The starting design is a 125-residue nanobody directed at an archaeal protein that contains a 4-vinyl reductase (4VR) domain.

Target sequence: MTEVHHVKGIHLANVFRFVKWKRGILGLRRFQDEIKNIPDCAKADETTFVEKDWYDYELYMKLLNAADRICGNGDLSKIYEIGVWNIRNLGHLSYLARNPDINEFIEGAIKSWSNVYDFGGVELVESSANKMVIRYLGFPPAPEKCQYFKGSLTGMMELCGLHGKVEVNACNTEGSDYCEFVLTWE

Starting nanobody: QVQLVESGGGVVQPGRSLRLSCAASGSLSSLYVVGWYRQAPGKQRELVASINSIIGSINYADSVKGRFTISRDNSKNTMYLQMNSLKPEDTAVYYCYARRLVFTIGLNSDKYDYWGQGTQVTVSS

Predicted starting complex, target first:
Amino acid sequence: MTEVHHVKGIHLANVFRFVKWKRGILGLRRFQDEIKNIPDCAKADETTFVEKDWYDYELYMKLLNAADRICGNGDLSKIYEIGVWNIRNLGHLSYLARNPDINEFIEGAIKSWSNVYDFGGVELVESSANKMVIRYLGFPPAPEKCQYFKGSLTGMMELCGLHGKVEVNACNTEGSDYCEFVLTWE
Amino acid sequence: QVQLVESGGGVVQPGRSLRLSCAASGSLSSLYVVGWYRQAPGKQRELVASINSIIGSINYADSVKGRFTISRDNSKNTMYLQMNSLKPEDTAVYYCYARRLVFTIGLNSDKYDYWGQGTQVTVSS
Repeated sequence: MTEVHHVKGIHLANVFRFVKWKRGILGLRRFQDEIKNIPDCAKADETTFVEKDWYDYELYMKLLNAADRICGNGDLSKIYEIGVWNIRNLGHLSYLARNPDINEFIEGAIKSWSNVYDFGGVELVESSANKMVIRYLGFPPAPEKCQYFKGSLTGMMELCGLHGKVEVNACNTEGSDYCEFVLTWE
Repeated sequence: QVQLVESGGGVVQPGRSLRLSCAASGSLSSLYVVGWYRQAPGKQRELVASINSIIGSINYADSVKGRFTISRDNSKNTMYLQMNSLKPEDTAVYYCYARRLVFTIGLNSDKYDYWGQGTQVTVSS
């Protein structure tokens, strides 16, 4: 039996906010037209999805892909940007961003996983003065999600004032059981 | 996988000191919490001292505060417990302990823990 996976509504609402921010009201209207035939999306906007409510994870994935097509070229670059953008738009999870220290941020984010997803997981594999290795576990294989996580980690580093890069070390679409990222900074 | 091996246990008189060592086969820098537990005969295993490797905080059981000191040497991949002013009540098997920083929905937390084999400390006159 396949369990239905869920995600907090802040993530779905933020797709609408990102599209409006990135492409203005005309882009938002095109996005809304793109998604109108998805169940529960005929007249959806950023207020349709309540931040603390649980929504179908597959619906969220459809919204991400539609935003990538409308705001970009379907090459996943806008899914990465949504990941970065979401760190600045945490809503009810904003308590995670109160501390500019990357070590405390990542500890809080890992401990708060169940506040965002009802499936999957995350691990801090390695940490040192200028490097971290993060592993995301138990997600259905999708290159979109690896790009989203890459973006989220980039946003976390930027929020903490760290200048560096996030590299994909493994993606669960390429034979790995997880998505793994290496963060390095100056 | 991380393997932990304790050493330094033994029999000592009350008031004396011992230093326990825990050598790790994997990197201690990749571990969230490292520390020491102990189990006296007929009792449950209890925390003695720990280090949160991410934020650097150290925690001691009330019964050992001021007498025991936990430390580590990352260059030797080794953790230590300095036990001063030992009492008969400190008699126990001492276990080196480590835990990964991971959260996964639906998985048993026991899979995040590593335990040593234990070393006996006996405080008797």

Residues are numbered sequentially along each chain, not by an antibody scheme. All structures and binding outcomes here are model predictions, not laboratory measurements.

The nanobody sits across a helix and a neighboring strand of the target. In CDR3, L101, F103 and I105 form backbone hydrogen bonds with target L124, V122 and G120, while their side chains rest against a patch that includes target I110 and W113. Binder R100 forms a salt bridge with target E123. On the helix, target E107 accepts hydrogen bonds from Y32 of CDR1 and N52 of CDR2. Each variant is built from, and compared with, the current lead, initially this design.

## Variant 1: F103→V and I105→V

With these two CDR3 changes, the variant outperforms the starting design in silico. Binder V103 keeps its contacts with target I110 and W113 but no longer reaches S114. Binder V105 lets go of target W113 while retaining S114, D118 and F119. Both backbone hydrogen bonds survive. Valine favors an extended backbone, which may suit this strand-like pairing, although neither change can be credited separately. Both enter the current lead.

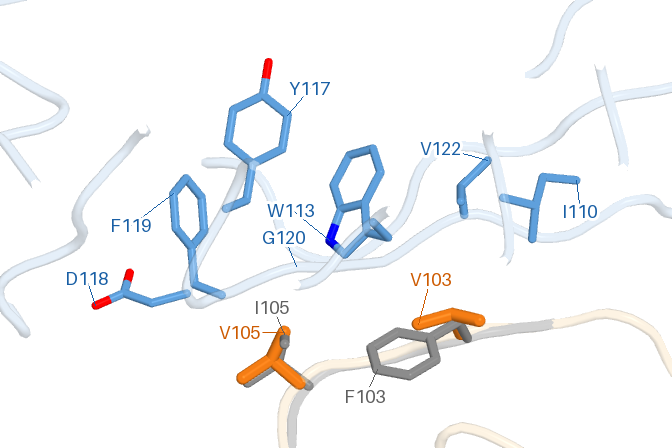
Binder F103→V and I105→V near target I110, W113 and V122, with old side chains gray, new ones orange and target residues blue. The close-ups each come from a single predicted structure, whose polar contacts are dashed; only those that persist from model to model count as bonds in the text.

## Variant 2: N52→H

The modelled interface deteriorates with N52→H in CDR2. The asparagine donates a hydrogen bond to target E107, whereas histidine makes no lasting contact. Its bulkier ring probably cannot place a donor where the amide does. N52 stays.

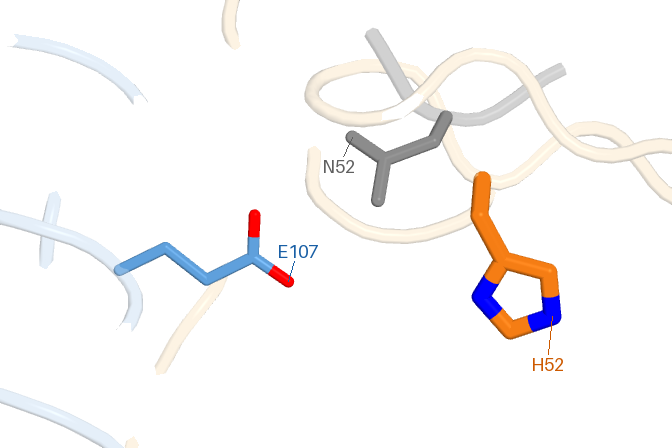
Binder N52→H beside target E107.

## Variant 3: S30→G and I54→T

Combining S30→G in CDR1 with I54→T in CDR2 gives a variant that underperforms badly in silico. No reliable binding arrangement emerges. In the current lead, S30 only grazes the target strand, while I54 rests against target N103 and L124. Threonine offers less nonpolar surface and glycine may loosen CDR1, so either could be responsible. Neither is kept.

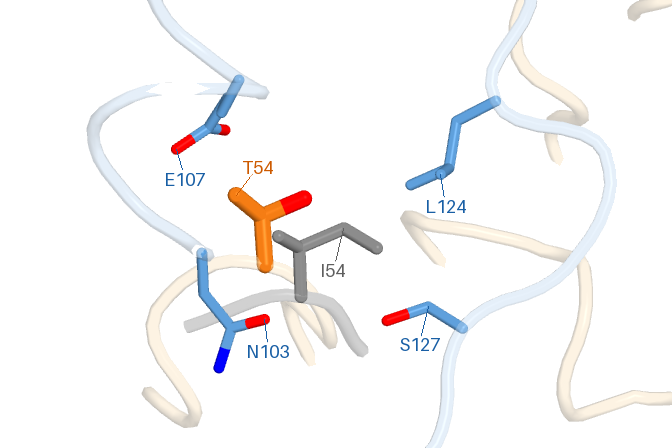
Binder I54→T near target N103, E107, L124 and S127, with the variant laid onto the earlier design's pose.

## Variant 4: I54→L

The single CDR2 change I54→L improves the modelled interface. Leucine retains the contacts with target N103 and L124, reaches E107, and hydrogen-bonds to N103 through its backbone. Binder Y32 also gains contact with target K111, and binder I55 with N103 and E107. Leucine branches farther from the backbone than isoleucine, which may let the loop settle closer to the helix. L54 is carried forward.

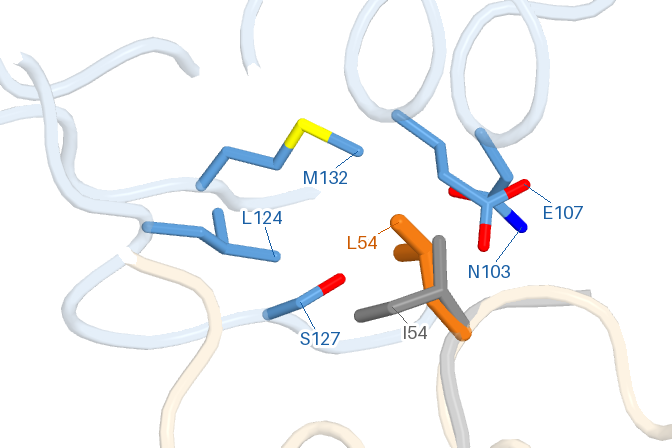
Binder I54→L among target N103, E107, L124, S127 and M132.

## Variant 5: L54→I and L101→N

With L54→I in CDR2 and L101→N in CDR3, the modelled interface deteriorates sharply. The model cannot place the nanobody with confidence. Restoring I54 merely recreates variant 1, so the further damage points to N101. Binder L101 lies against target E107, I110 and L124, and a polar amide is probably a poor partner for the two aliphatic residues. The current lead stands.

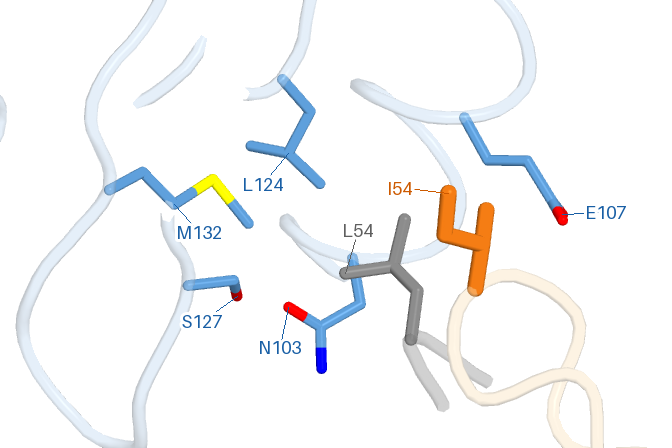
Binder L54→I near target N103, E107 and L124, with the variant laid onto the earlier design's pose.

## Variant 6: L54→N and I55→Y

These adjacent CDR2 changes make the variant underperform by a wide margin in silico. The original pair covers target N103, E104, E107 and L124. Now binder N54 only brushes target S127, Y55 finds no stable partner, and N52 loses its hydrogen bond to target E107. Replacing the aliphatic pair with an amide and a large ring appears to dislodge CDR2 from the helix. Both changes are dropped.

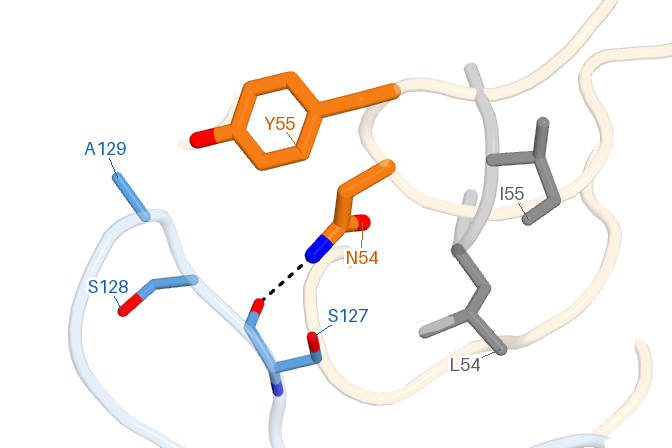
Binder L54→N and I55→Y near target S127, S128 and A129, with the old binder laid onto the new pose.

## Variant 7: S30→M and Y112→N

The modelled interface is essentially unchanged by S30→M in CDR1 and Y112→N in CDR3. Serine skims target V125, and methionine skims V125 and E126. Binder Y112 has only a glancing contact with target E123, which asparagine loses. Both positions seem peripheral, and the current lead is retained.

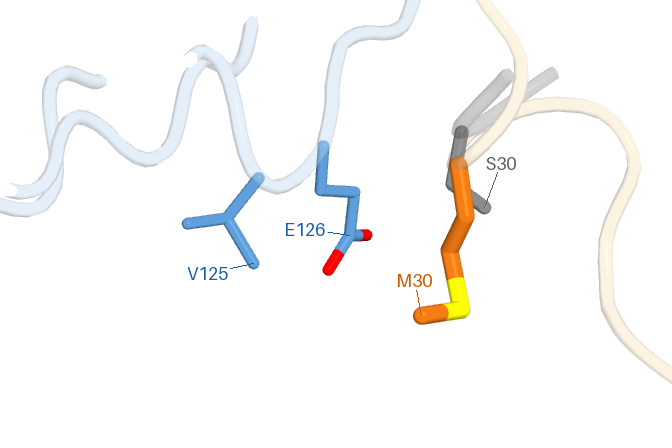
Binder S30→M beside target V125 and E126.

## Variant 8: I58→T, R100→K and T104→Y

This variant, changed once in CDR2 and twice in CDR3, outperforms the current lead in silico. Binder position 58 has no persistent contact in either form. K100 gives up arginine's salt bridge and merely grazes target E123. Where binder T104 meets only target G121, tyrosine spreads over G120, G121, L137 and G138. Glycines leave a flat surface on which a ring can lie, a plausible but unisolated source of the gain. All three changes are adopted.

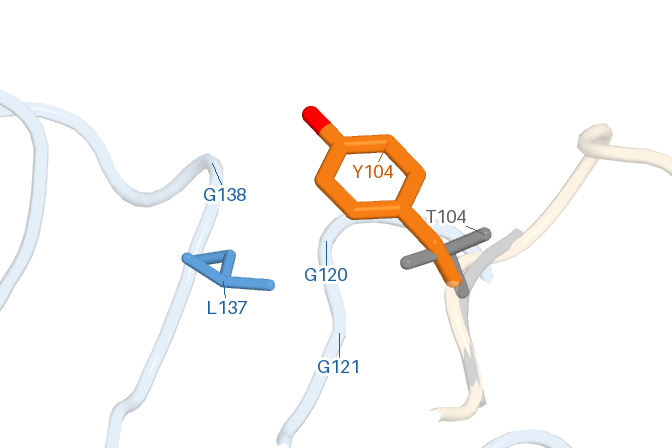
Binder T104→Y with target G120, G121, L137 and G138.

## Variant 9: S29→L, L107→I and D113→K

With S29→L in CDR1 and L107→I and D113→K in CDR3, the variant underperforms in silico. Binder position 29 loses its backbone hydrogen bond to target S127, and Y32 loses its hydrogen bonds to target E107 and K111. Binder L31 and L54 gain contacts with target E126 and I106, respectively, apparently without compensating. Neither CDR3 position engages the target steadily before or after, so any effect of the charge reversal is probably indirect. The current lead remains.

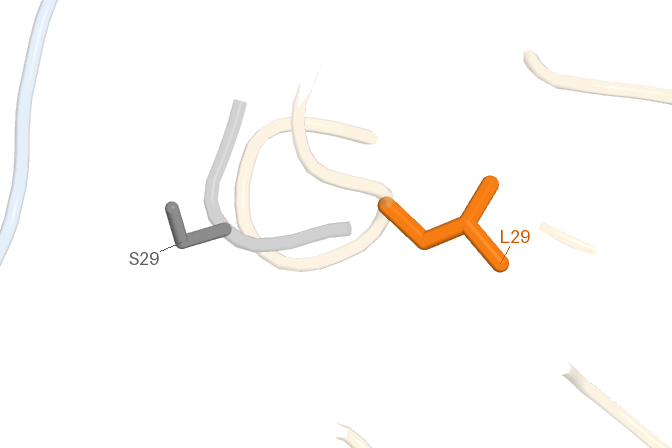
Binder S29→L, with the old binder laid onto the new pose and no target residue close enough to draw.

## Variant 10: S29→L, V105→I and L107→I

The modelled interface improves when S29→L and L107→I are accompanied instead by V105→I in CDR3. Here binder L29 preserves the backbone bond to target S127 and adds contact with S128. Binder I105 reaches target W113 and S114 as well as D118 and F119, perhaps filling the site better with its extra carbon. Binder I107 remains unengaged. The contrast with variant 9 could reflect restoring I105, keeping binder D113, or both. This variant becomes the current lead.

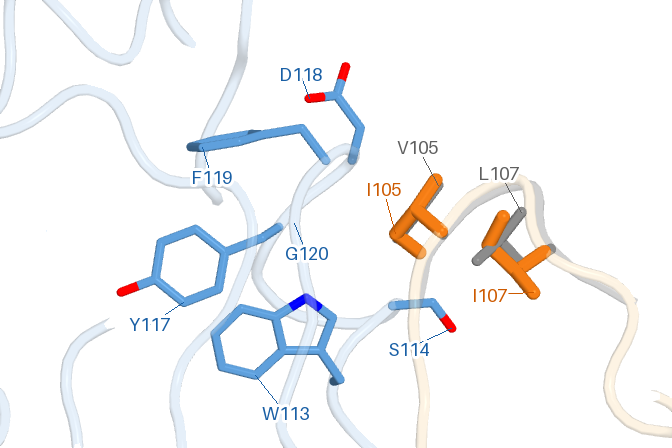
Binder V105→I and L107→I, shown with target W113, S114, D118 and F119.

## Variant 11: Y32→S, L101→F and Y104→G

One CDR1 change and two in CDR3 leave this variant underperforming severely in silico. Its placement on the target is uncertain. Serine is probably too short to reproduce Y32's hydrogen bonds to target E107 and K111. Phenylalanine may crowd the space L101 occupies by target I110 and L124, and glycine removes the ring covering target G120, G121 and L137. These effects cannot be separated, and all three changes are discarded.

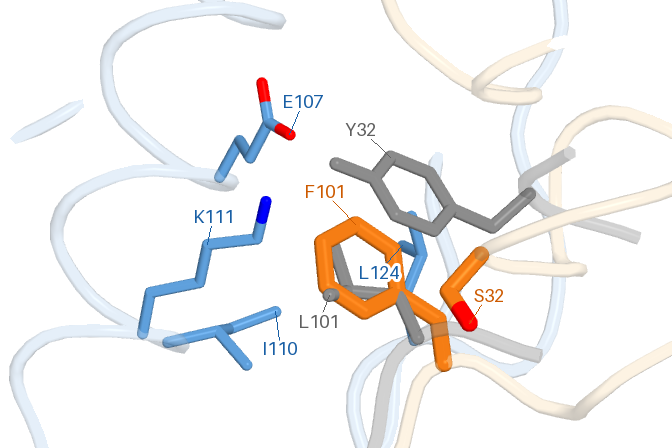
Binder L101→F and Y32→S with target E107, I110, K111 and L124.

## Variant 12: L54→Y, I55→D and V102→Y

The modelled interface deteriorates greatly with L54→Y and I55→D in CDR2 and V102→Y in CDR3. Binder Y54 keeps target N103 and gains a backbone bond to A129, but leaves E107 and L124. Binder D55 disengages, possibly repelled by target E104 and E107, while Y102 contacts target E123 as valine does.

Binder R99 and K100 gain salt bridges with target E107 and E123, but R99 also approaches the like-charged K111. Binder Y32 loses its hydrogen bond to that lysine, and L29 loses target S128. The variant is set aside.

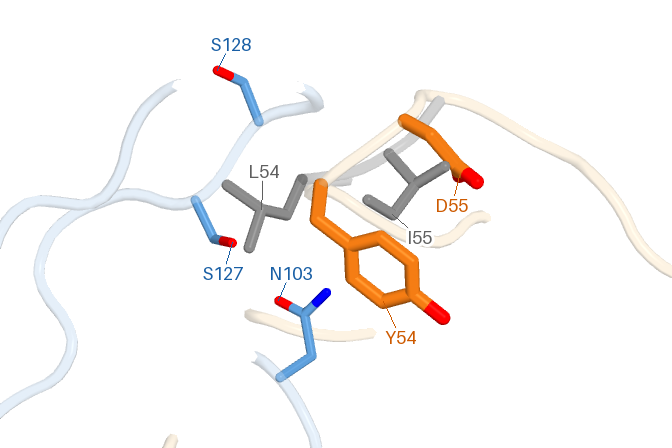
Binder L54→Y and I55→D near target N103, S127 and S128, with the old binder laid onto the new pose.

## Variant 13: V103→W

On its own, V103→W in CDR3 underperforms heavily in silico. Tryptophan keeps valine's contacts and backbone bond and adds target K111 and S114. However, binder Y32 no longer rests against target K111, nor I55 against target N103. The large ring may wedge the other loops away from the helix, so touching more residues need not mean fitting better. V103 stays.

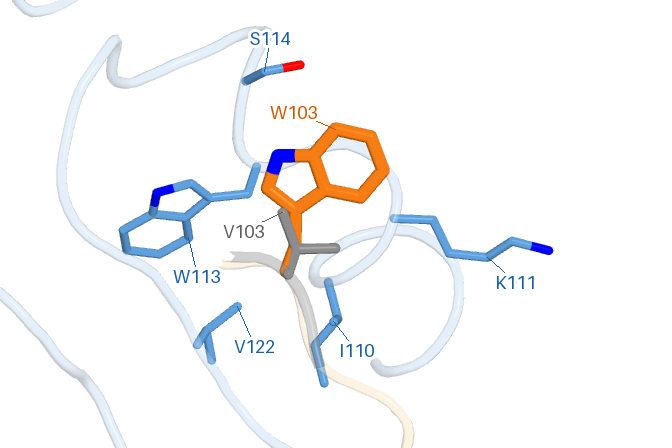
Binder V103→W among target I110, K111, W113, S114 and V122.

## Variant 14: V102→P and I105→L

These two CDR3 changes cause a steep deterioration of the modelled interface. No dependable arrangement is predicted. Binder V102 lies against target E123, between residues that pair with the target backbone, and proline could distort that stretch. Leucine may also fit less well than I105 beside target W113 and F119. Neither change is retained.

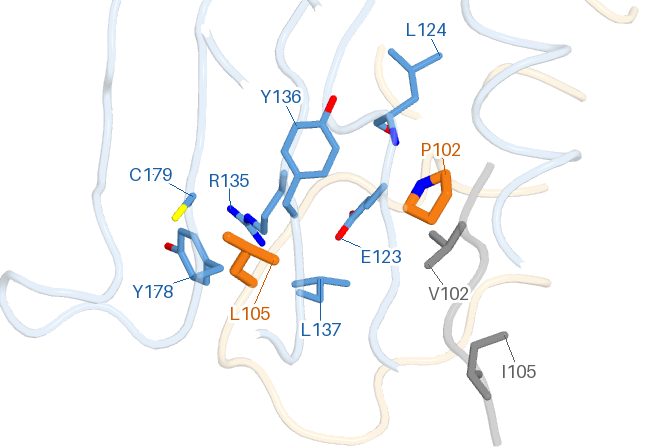
Binder I105→L and V102→P near target E123, L124 and L137, with the variant laid onto the earlier design's pose.

## Variant 15: L29→F, V102→F and Y104→W

With L29→F in CDR1 and V102→F and Y104→W in CDR3, the variant greatly underperforms in silico. The model settles on no trustworthy complex. The original residues meet target S128, E123 and the G121 surface, respectively. Enlarging all three may crowd the strand, but without reliable contacts the cause is unresolved. The current lead is kept.

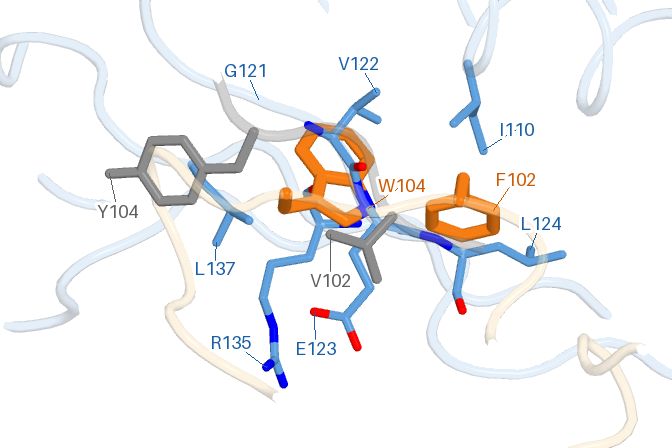
Binder Y104→W and V102→F near target G121, E123 and L137, with the variant laid onto the earlier design's pose.

## The final design

Variant 10 is the best overall, with a confidently predicted interface, and it far outperforms the starting design in silico. It carries S29→L, I54→L, I58→T, R100→K, F103→V, T104→Y and L107→I.

Final nanobody: QVQLVESGGGVVQPGRSLRLSCAASGSLLSLYVVGWYRQAPGKQRELVASINSLIGSTNYADSVKGRFTISRDNSKNTMYLQMNSLKPEDTAVYYCYARKLVVYIGINSDKYDYWGQGTQVTVSS

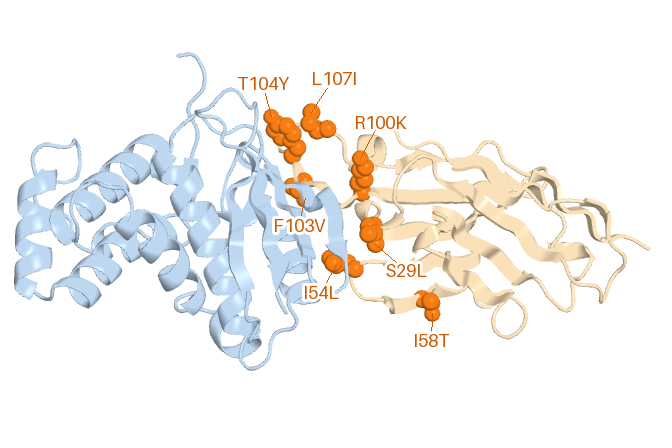
The final complex, with the target pale blue, the binder pale orange and side chains that differ from the start as orange spheres.

## What this target wants

The predictions favor a CDR3 that pairs its backbone with target G120, V122 and L124 and presents moderately sized aliphatic side chains: L101, V103 and I105. Between them, the best design has V102 against target E123 and Y104 over the glycine-rich surface.

At the helix, the predictions favor the hydrogen-bond donors Y32 and N52 facing target E107, with aliphatic L54 and I55 alongside. Binder L29 adds a hold on target S127 and S128. Positions 30 and 112 appear tolerant, and the R100 salt bridge seems dispensable.

The clearest things to avoid are histidine at binder position 52, asparagine at 101 and tryptophan at 103. Polar or bulky replacements at 54 and 55, and proline at 102, also fare poorly in the models, though only in combination with other changes.